The binder covers a long, mostly helical face of a DUF2508 family protein from Lachnospiraceae, where leucines, methionines and aromatic rings lie among polar and charged side chains. It is a 68-residue minibinder that lays two helices along this surface.

Target sequence: MKLLSDKRKLKKESETAKRKKEELMQELKEVQKSLDRAYENFSYVVDPELIDCCIYELNAGQMRYKFLMRKMKEDKFL

Starting binder: SRERRRRIRELKEITKEFLELLEEGAKTASGLELEYIEFISSSLRRLLEAVSEADAEEEAAEAAEEAQ

Computed backbone of the complex, before any changes:
Amino acid sequence: MKLLSDKRKLKKESETAKRKKEELMQELKEVQKSLDRAYENFSYVVDPELIDCCIYELNAGQMRYKFLMRKMKEDKFL
Amino acid sequence: SRERRRRIRELKEITKEFLELLEEGAKTASGLELEYIEFISSSLRRLLEAVSEADAEEEAAEAAEEAQ
């Protein structure tokens, strides 16, 4: 019984690590969506205010990326 | 206009800064993380190209106005 319990625990830990990695990938996809919005706003830009929207979108994406990289450095997701 | 040019230049610099951050992150990323970072970098390079072209167009337009 103890050996079987250890095998179940190891499998559970592997699945937890896989799920955490998938969550990280989802957060990186959110950064990509911000960049897509910035690109769309810029591609049709006539108005300086829309250029400002692109600037805000990039700044937000950069801050989100910095936060994610800091969390990865803490080794909580990898 | 002057404000449009300033905003375009600011956007260009922010895009470059973000690319530099991604390049630094790629040094320590692996597997699927690295693949996604490189994909984001590809998108930023396309944006940088578009913004750099707009910056050049504004510079050329200013030069043409001053020549008149």

All structures and binding effects here are model predictions, so experiments could tell a different story. Each variant is built on and compared with the working design, meaning the best one so far. Substitutions are always in the binder.

## Variant 1: G25Y and A50W

The predicted effect of G25Y with A50W is negative. On helix 1, G25 only grazes target Y65 and M69, and tyrosine makes fuller contact with both. On helix 2, A50 rests against target F42, whereas tryptophan meets target V45 instead. Binder F18, L32 and I40 each lose a contact, so the added bulk may disturb the surrounding fit, though either substitution could be responsible.

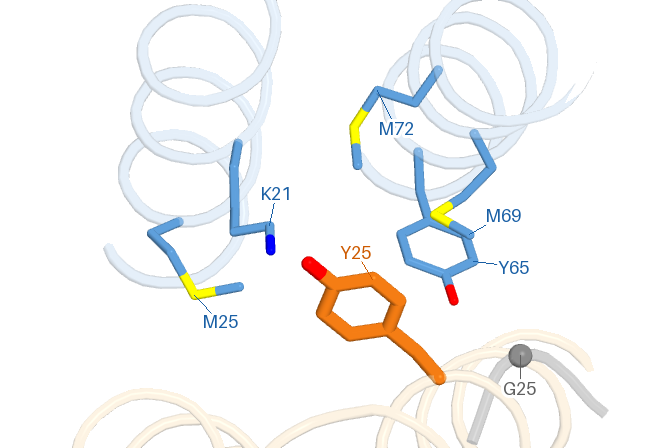
G25Y, with the old residue in gray, the new one in orange, and target residues including Y65 and M69 in blue. In every panel, a dashed line is a polar contact in that particular model; the description keeps to bonds found in a majority of the models.

## Variant 2: F18R and L22M

F18R plus L22M is predicted to be severely damaging. In the working design, F18 extends from helix 1 to target L35, G61, Q62 and Y65, and L22 also leans on that tyrosine. The variant cannot be placed reliably, so its contacts are unknown. A plausible cause is the cost of burying arginine's charge where a phenyl ring fits.

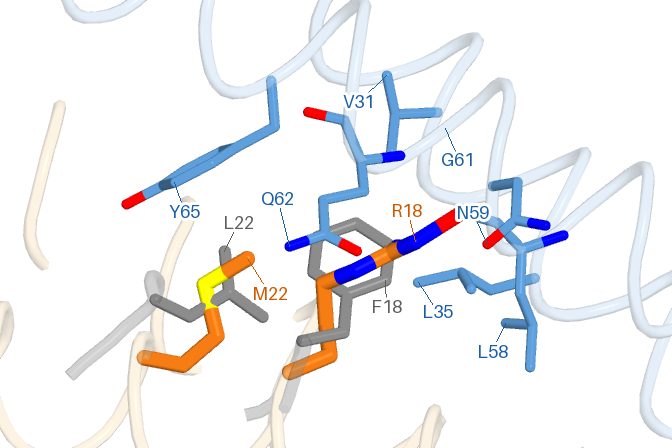
F18R and L22M, with target residues including L35, G61, Q62 and Y65.

## Variant 3: F18Q and L21V

With F18Q and L21V, the design is expected to be a weaker binder. Glutamine hydrogen bonds to the backbone of target L58 but gives up the ring's contacts with target L35, G61 and Y65. Binder L21 spans target Q62, Y65 and K66, while the shorter valine just brushes Q62. The new hydrogen bond apparently cannot repay the lost packing.

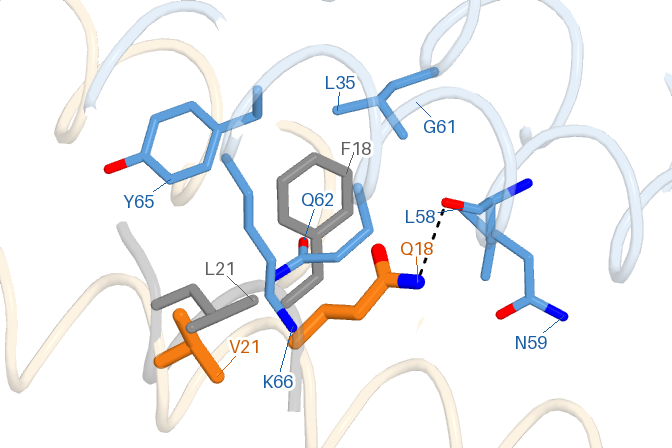
F18Q and L21V beside target L58, Q62, Y65 and K66.

## Variant 4: I40V

I40V is predicted to be neutral. This helix 2 isoleucine touches target V31, Q32 and L35, while valine, one carbon smaller, contacts target L28. Exchanging one modest nonpolar contact patch for another seems to even out, and the starting sequence remains the working design.

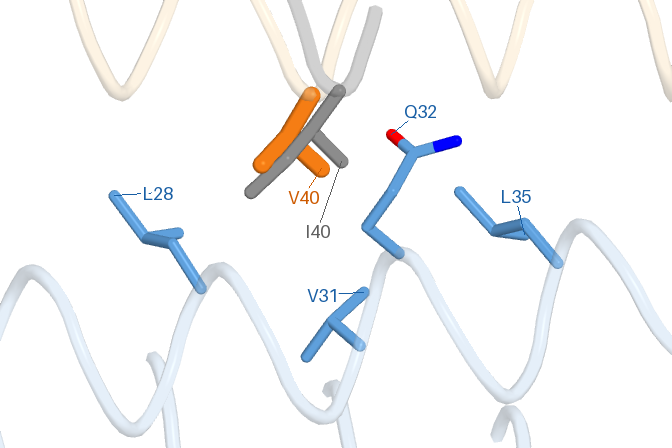
I40V with target L28, V31, Q32 and L35.

## Variant 5: L22N

L22N is expected to enhance affinity. Leucine offers target Y65 only nonpolar contact, whereas asparagine stays against it and adds a hydrogen bond, which probably suits a ring bearing a hydroxyl. Helix 2 adjusts too: binder I37 reaches target M69 and binder S43 bonds to target D36, although binder I40 leaves target L35. N22 is carried forward.

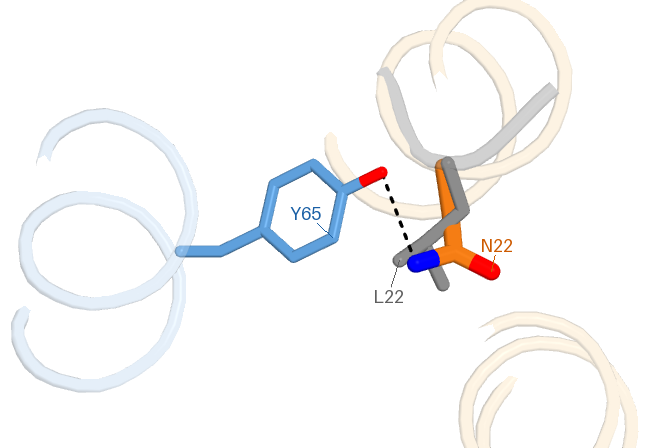
L22N next to target Y65.

## Variant 6: R46Q

R46Q is predicted to be tolerated, with no real change. On helix 2, R46 forms a salt bridge with target D36 and lies against target Y39. Glutamine keeps only the tyrosine contact, which suggests the charge pair is dispensable if a flexible polar side chain takes over. The working design retains R46.

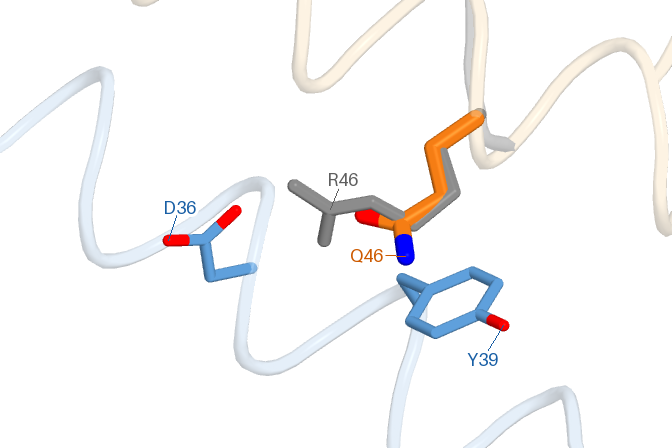
R46Q with target D36 and Y39.

## Variant 7: R46W

For R46W, the predicted effect is strongly negative. Like glutamine, tryptophan keeps target Y39 and loses the salt bridge to target D36, so these contacts do not explain the gap between the two. A large, rigid ring may simply be harder to accommodate beside the aspartate.

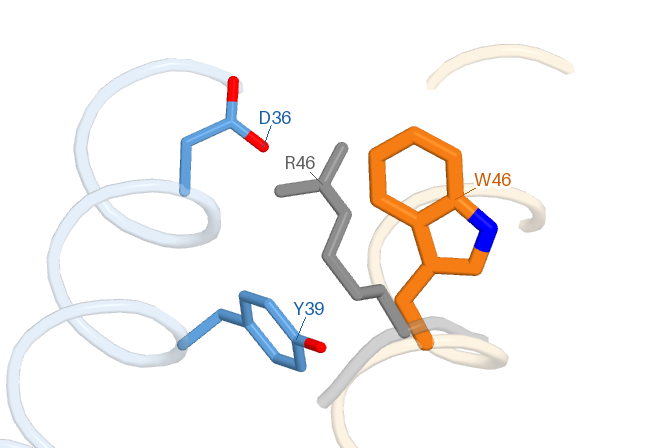
R46W with target D36 and Y39.

## Variant 8: A54L

A54L is expected to reduce affinity. Alanine, farther along helix 2, touches target F42, and leucine keeps that contact while extending to target V45. Nothing in the contacts accounts for the decline, a reminder that covering more surface need not help.

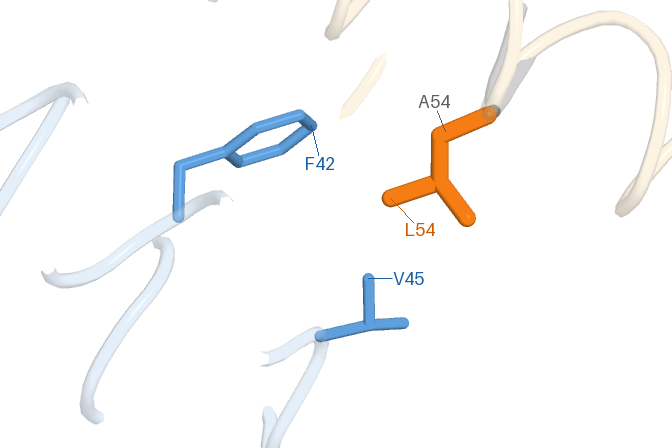
A54L near target F42 and V45.

## Variant 9: R7Y and E17L

Together, R7Y and E17L are predicted to be deleterious. Early in helix 1, R7 runs along target P48 and I51 and pairs its charge with target D52. Tyrosine covers the same patch plus target I55, but cannot form the salt bridge. Binder E17 skims target Q62, and leucine there finds no stable partner. The lost charge pair and an exposed leucine are both plausible costs.

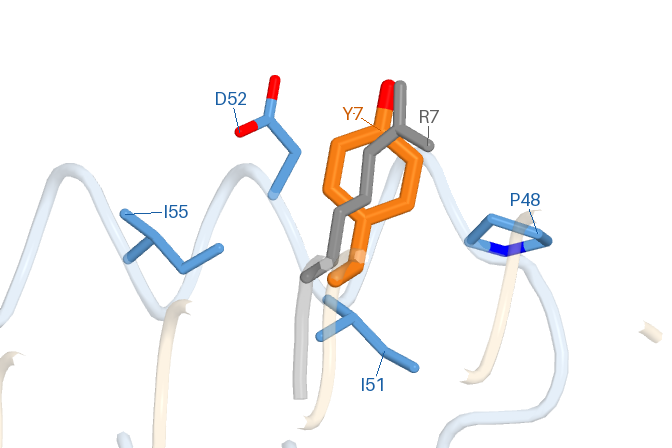
R7Y among target P48, I51, D52 and I55.

## Variant 10: R7N and A50Y

The variant carrying R7N and A50Y is expected to be a much weaker binder. It has no dependable modelled placement, leaving only the old contacts to reason from. Asparagine lacks the charge and reach that arginine uses at target D52, and tyrosine may crowd target Y39 and F42, where alanine now sits. Their effects cannot be separated.

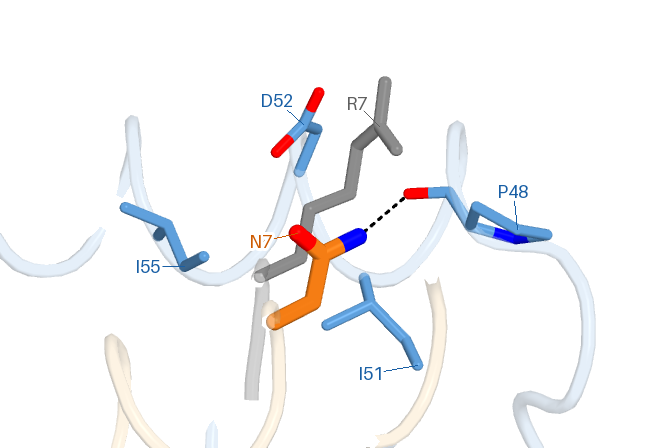
R7N with target P48, I51, D52 and I55.

## Variant 11: I14M and F18Y

Combining I14M with F18Y has a strongly negative predicted effect. Methionine preserves isoleucine's contacts with target I55 and L58 and adds N59. Tyrosine retains target L58 and Q62 but loses L35, G61 and Y65. That points toward the extra hydroxyl fitting poorly in the phenylalanine's site, although the methionine may contribute.

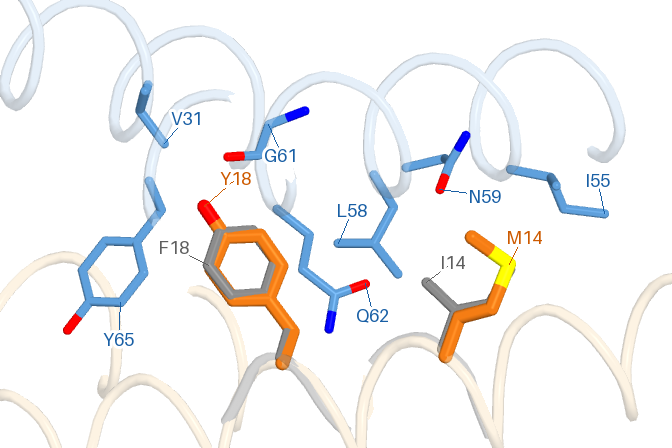
F18Y and I14M, with target residues including I55, L58, Q62 and Y65.

## Variant 12: L21E and E33Y

L21E with E33Y is predicted to be advantageous. At binder position 21, leucine's packing against target Q62 and K66 gives way to a glutamate hydrogen bond with Q62. Near the start of helix 2, E33 touches target M25 and M72. Tyrosine keeps both, adds target K21, F77 and L78, and hydrogen bonds to the K21 backbone.

An aromatic ring plausibly suits this largely hydrophobic patch better than a carboxylate, but neither substitution is tested alone. Both enter the working design alongside N22.

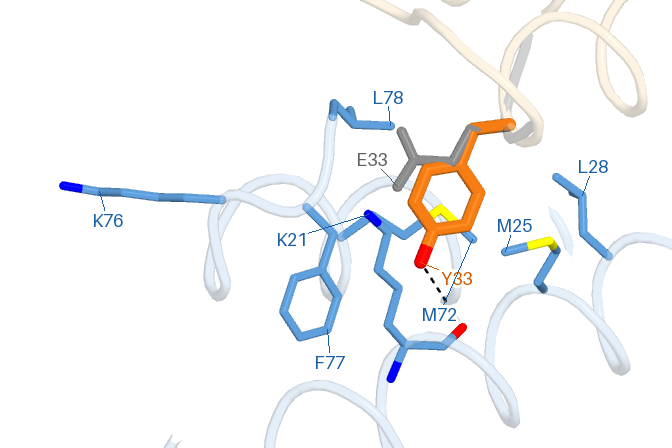
E33Y among target K21, M25, M72, F77 and L78.

## Variant 13: N22L

Restoring leucine with N22L is expected to reduce affinity sharply. It still touches target Y65, but the hydrogen bond disappears, as does the one between binder S43 and target D36. Both bonds arrive with asparagine in variant 5, supporting the idea that this position influences how the neighbouring helix sits.

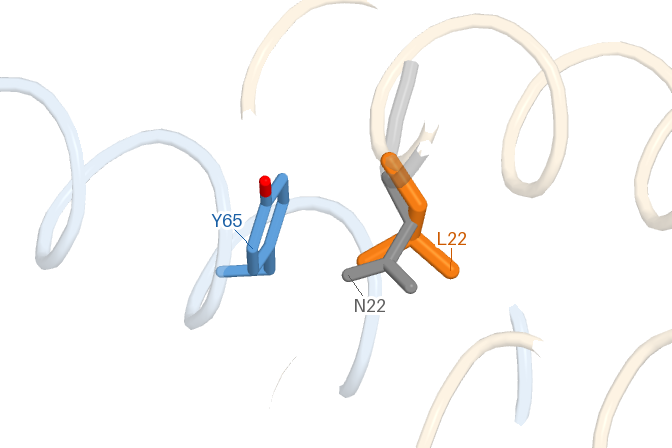
N22L next to target Y65.

## Variant 14: I14L

The predicted effect of I14L is negligible. In the current working design, this helix 1 isoleucine contacts only target L58. Leucine also reaches target I55 and N59, but binder L11 loses its own contact with target L58. The packing seems merely redistributed, and I14 stays.

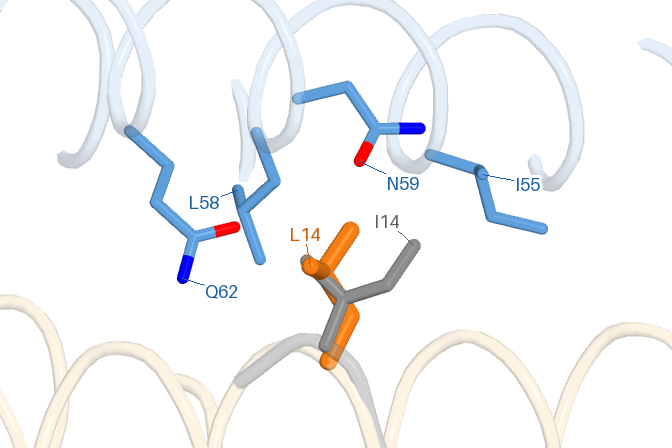
I14L with target I55, L58, N59 and Q62.

## Variant 15: L11R

L11R is predicted to be highly deleterious. From helix 1, L11 nestles among target F42, C54, I55 and L58. No trustworthy bound arrangement emerges for the arginine variant, most likely because this nonpolar pocket offers nothing to balance a buried charge.

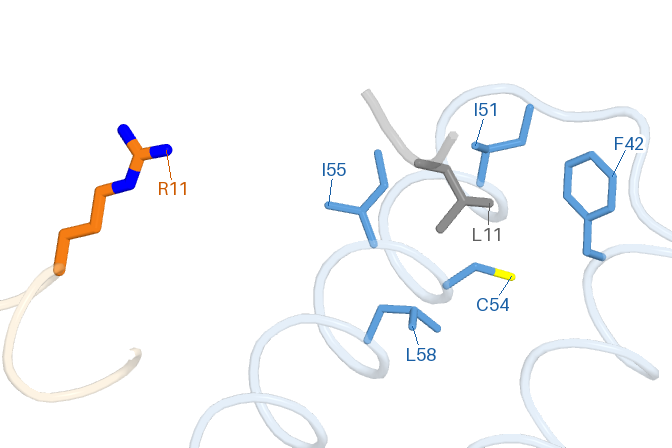
L11R laid onto the earlier design's pose, with target F42, C54, I55 and L58.

## Variant 16: L47F

L47F is expected to leave affinity about the same. The helix 2 leucine lies against target Y39, F42 and L58, and phenylalanine keeps these while adding target A38. The site appears to accept a larger hydrophobic group without rewarding it, so L47 is retained.

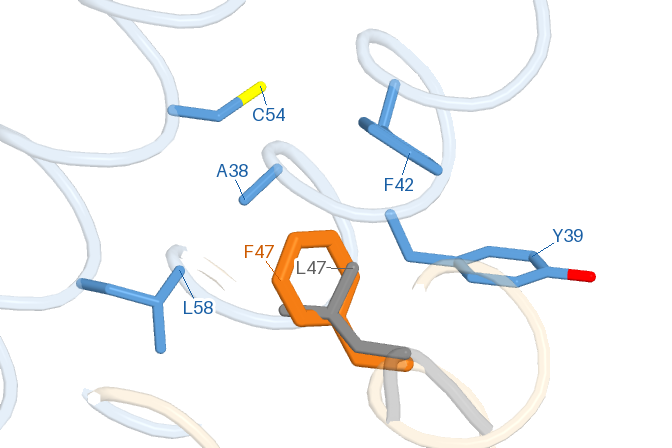
L47F among target A38, Y39, F42 and L58.

## Variant 17: E17A and S43F

Pairing E17A with S43F is predicted to be very damaging. Alanine gives up only a marginal contact with target Q62. On helix 2, phenylalanine removes serine's hydrogen bonds to target Q32 and D36, and the binder shifts, leaving the ring loosely near target Y65 and M69. Binder R4, R7 and F18 lose contacts as well. A bulky ring at a small polar site is the likelier cause, though it is not isolated.

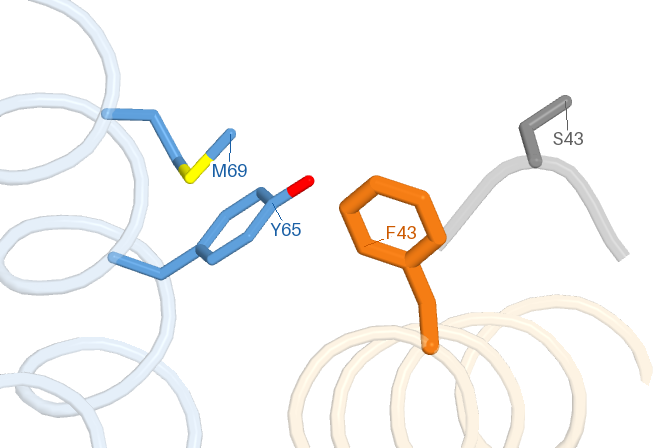
S43F with target Y65 and M69, the old binder laid onto the new pose.

## Variant 18: N22L and Y36I

N22L combined with Y36I is predicted to be neutral. Leucine again loses the hydrogen bond to target Y65, while isoleucine on helix 2 meets the same target residues as tyrosine: M25, L28 and K29. Since N22L alone is strongly unfavourable in this working design, Y36I appears to compensate, though the contacts do not show how. Neither substitution is kept.

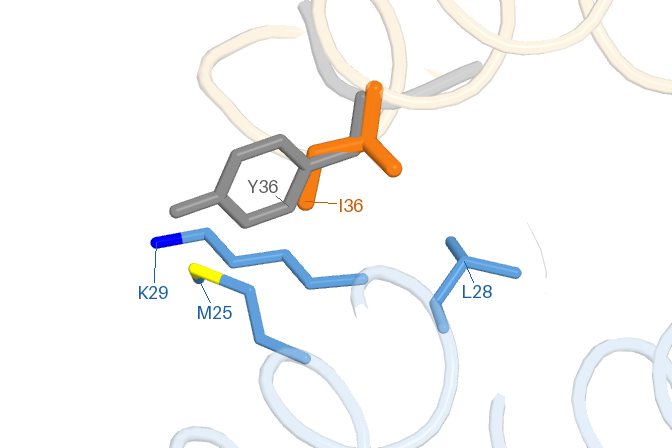
Y36I beside target M25, L28 and K29.

## Variant 19: N22F and I40Q

With N22F and I40Q, the design is expected to be a far weaker binder. Phenylalanine contacts target L35 and Y65 but cannot replace asparagine's hydrogen bond. Binder I40 now lies against target L28, Q32 and Y65, whereas glutamine bonds to the L28 backbone and sits among V31, Q32 and L35. Both the missing bond to target Y65 and an amide in mostly nonpolar surroundings could be costly.

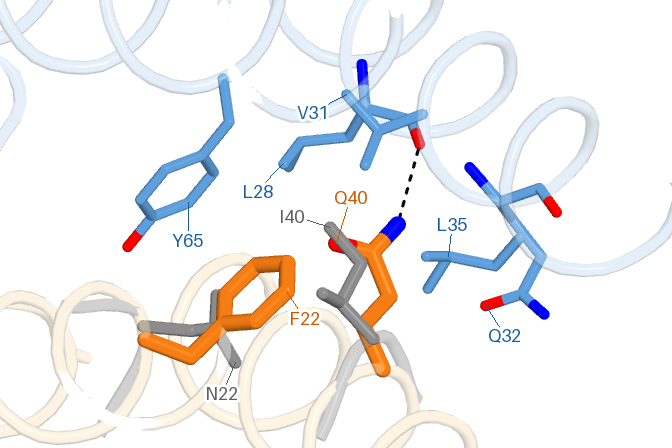
I40Q and N22F with target L28, V31, Q32, L35 and Y65.

## The resulting design and what the target wants

The best design overall is variant 12, which carries L21E, L22N and E33Y. It is expected to be a much stronger binder than the start, and its interface is modelled with confidence.

Final binder: SRERRRRIRELKEITKEFLEENEEGAKTASGLYLEYIEFISSSLRRLLEAVSEADAEEEAAEAAEEAQ

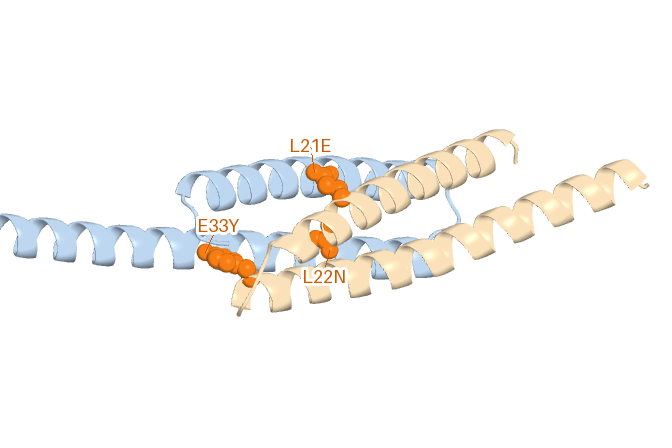
The final complex, with the target in pale blue, the binder in pale orange, and side chains that differ from the start as orange spheres.

The predictions favor a hydrophobic centre, with binder L11 in the pocket formed by target F42, C54, I55 and L58, and binder F18 between target L35, L58 and Y65. Every variant replacing either does worse, although F18 is never changed alone. Binder positions 14, 40 and 47 tolerate the nonpolar alternatives tried.

Around that centre, they favor well-placed polar groups. The clearest case is binder N22, hydrogen bonded to target Y65. Paired substitutions also support tyrosine at binder position 33 against target M25, M72, F77 and L78, glutamate at 21 facing target Q62, arginine at 7 beside target D52, and a small hydrogen bonding residue at 43 for target Q32 and D36.

The modelled results argue against charged or polar groups at binder positions 11 and 18, tryptophan at 46, and added bulk at 54 and probably 43 and 50. On this surface, extra contact appears to pay only where the side chain matches both the available space and the local chemistry.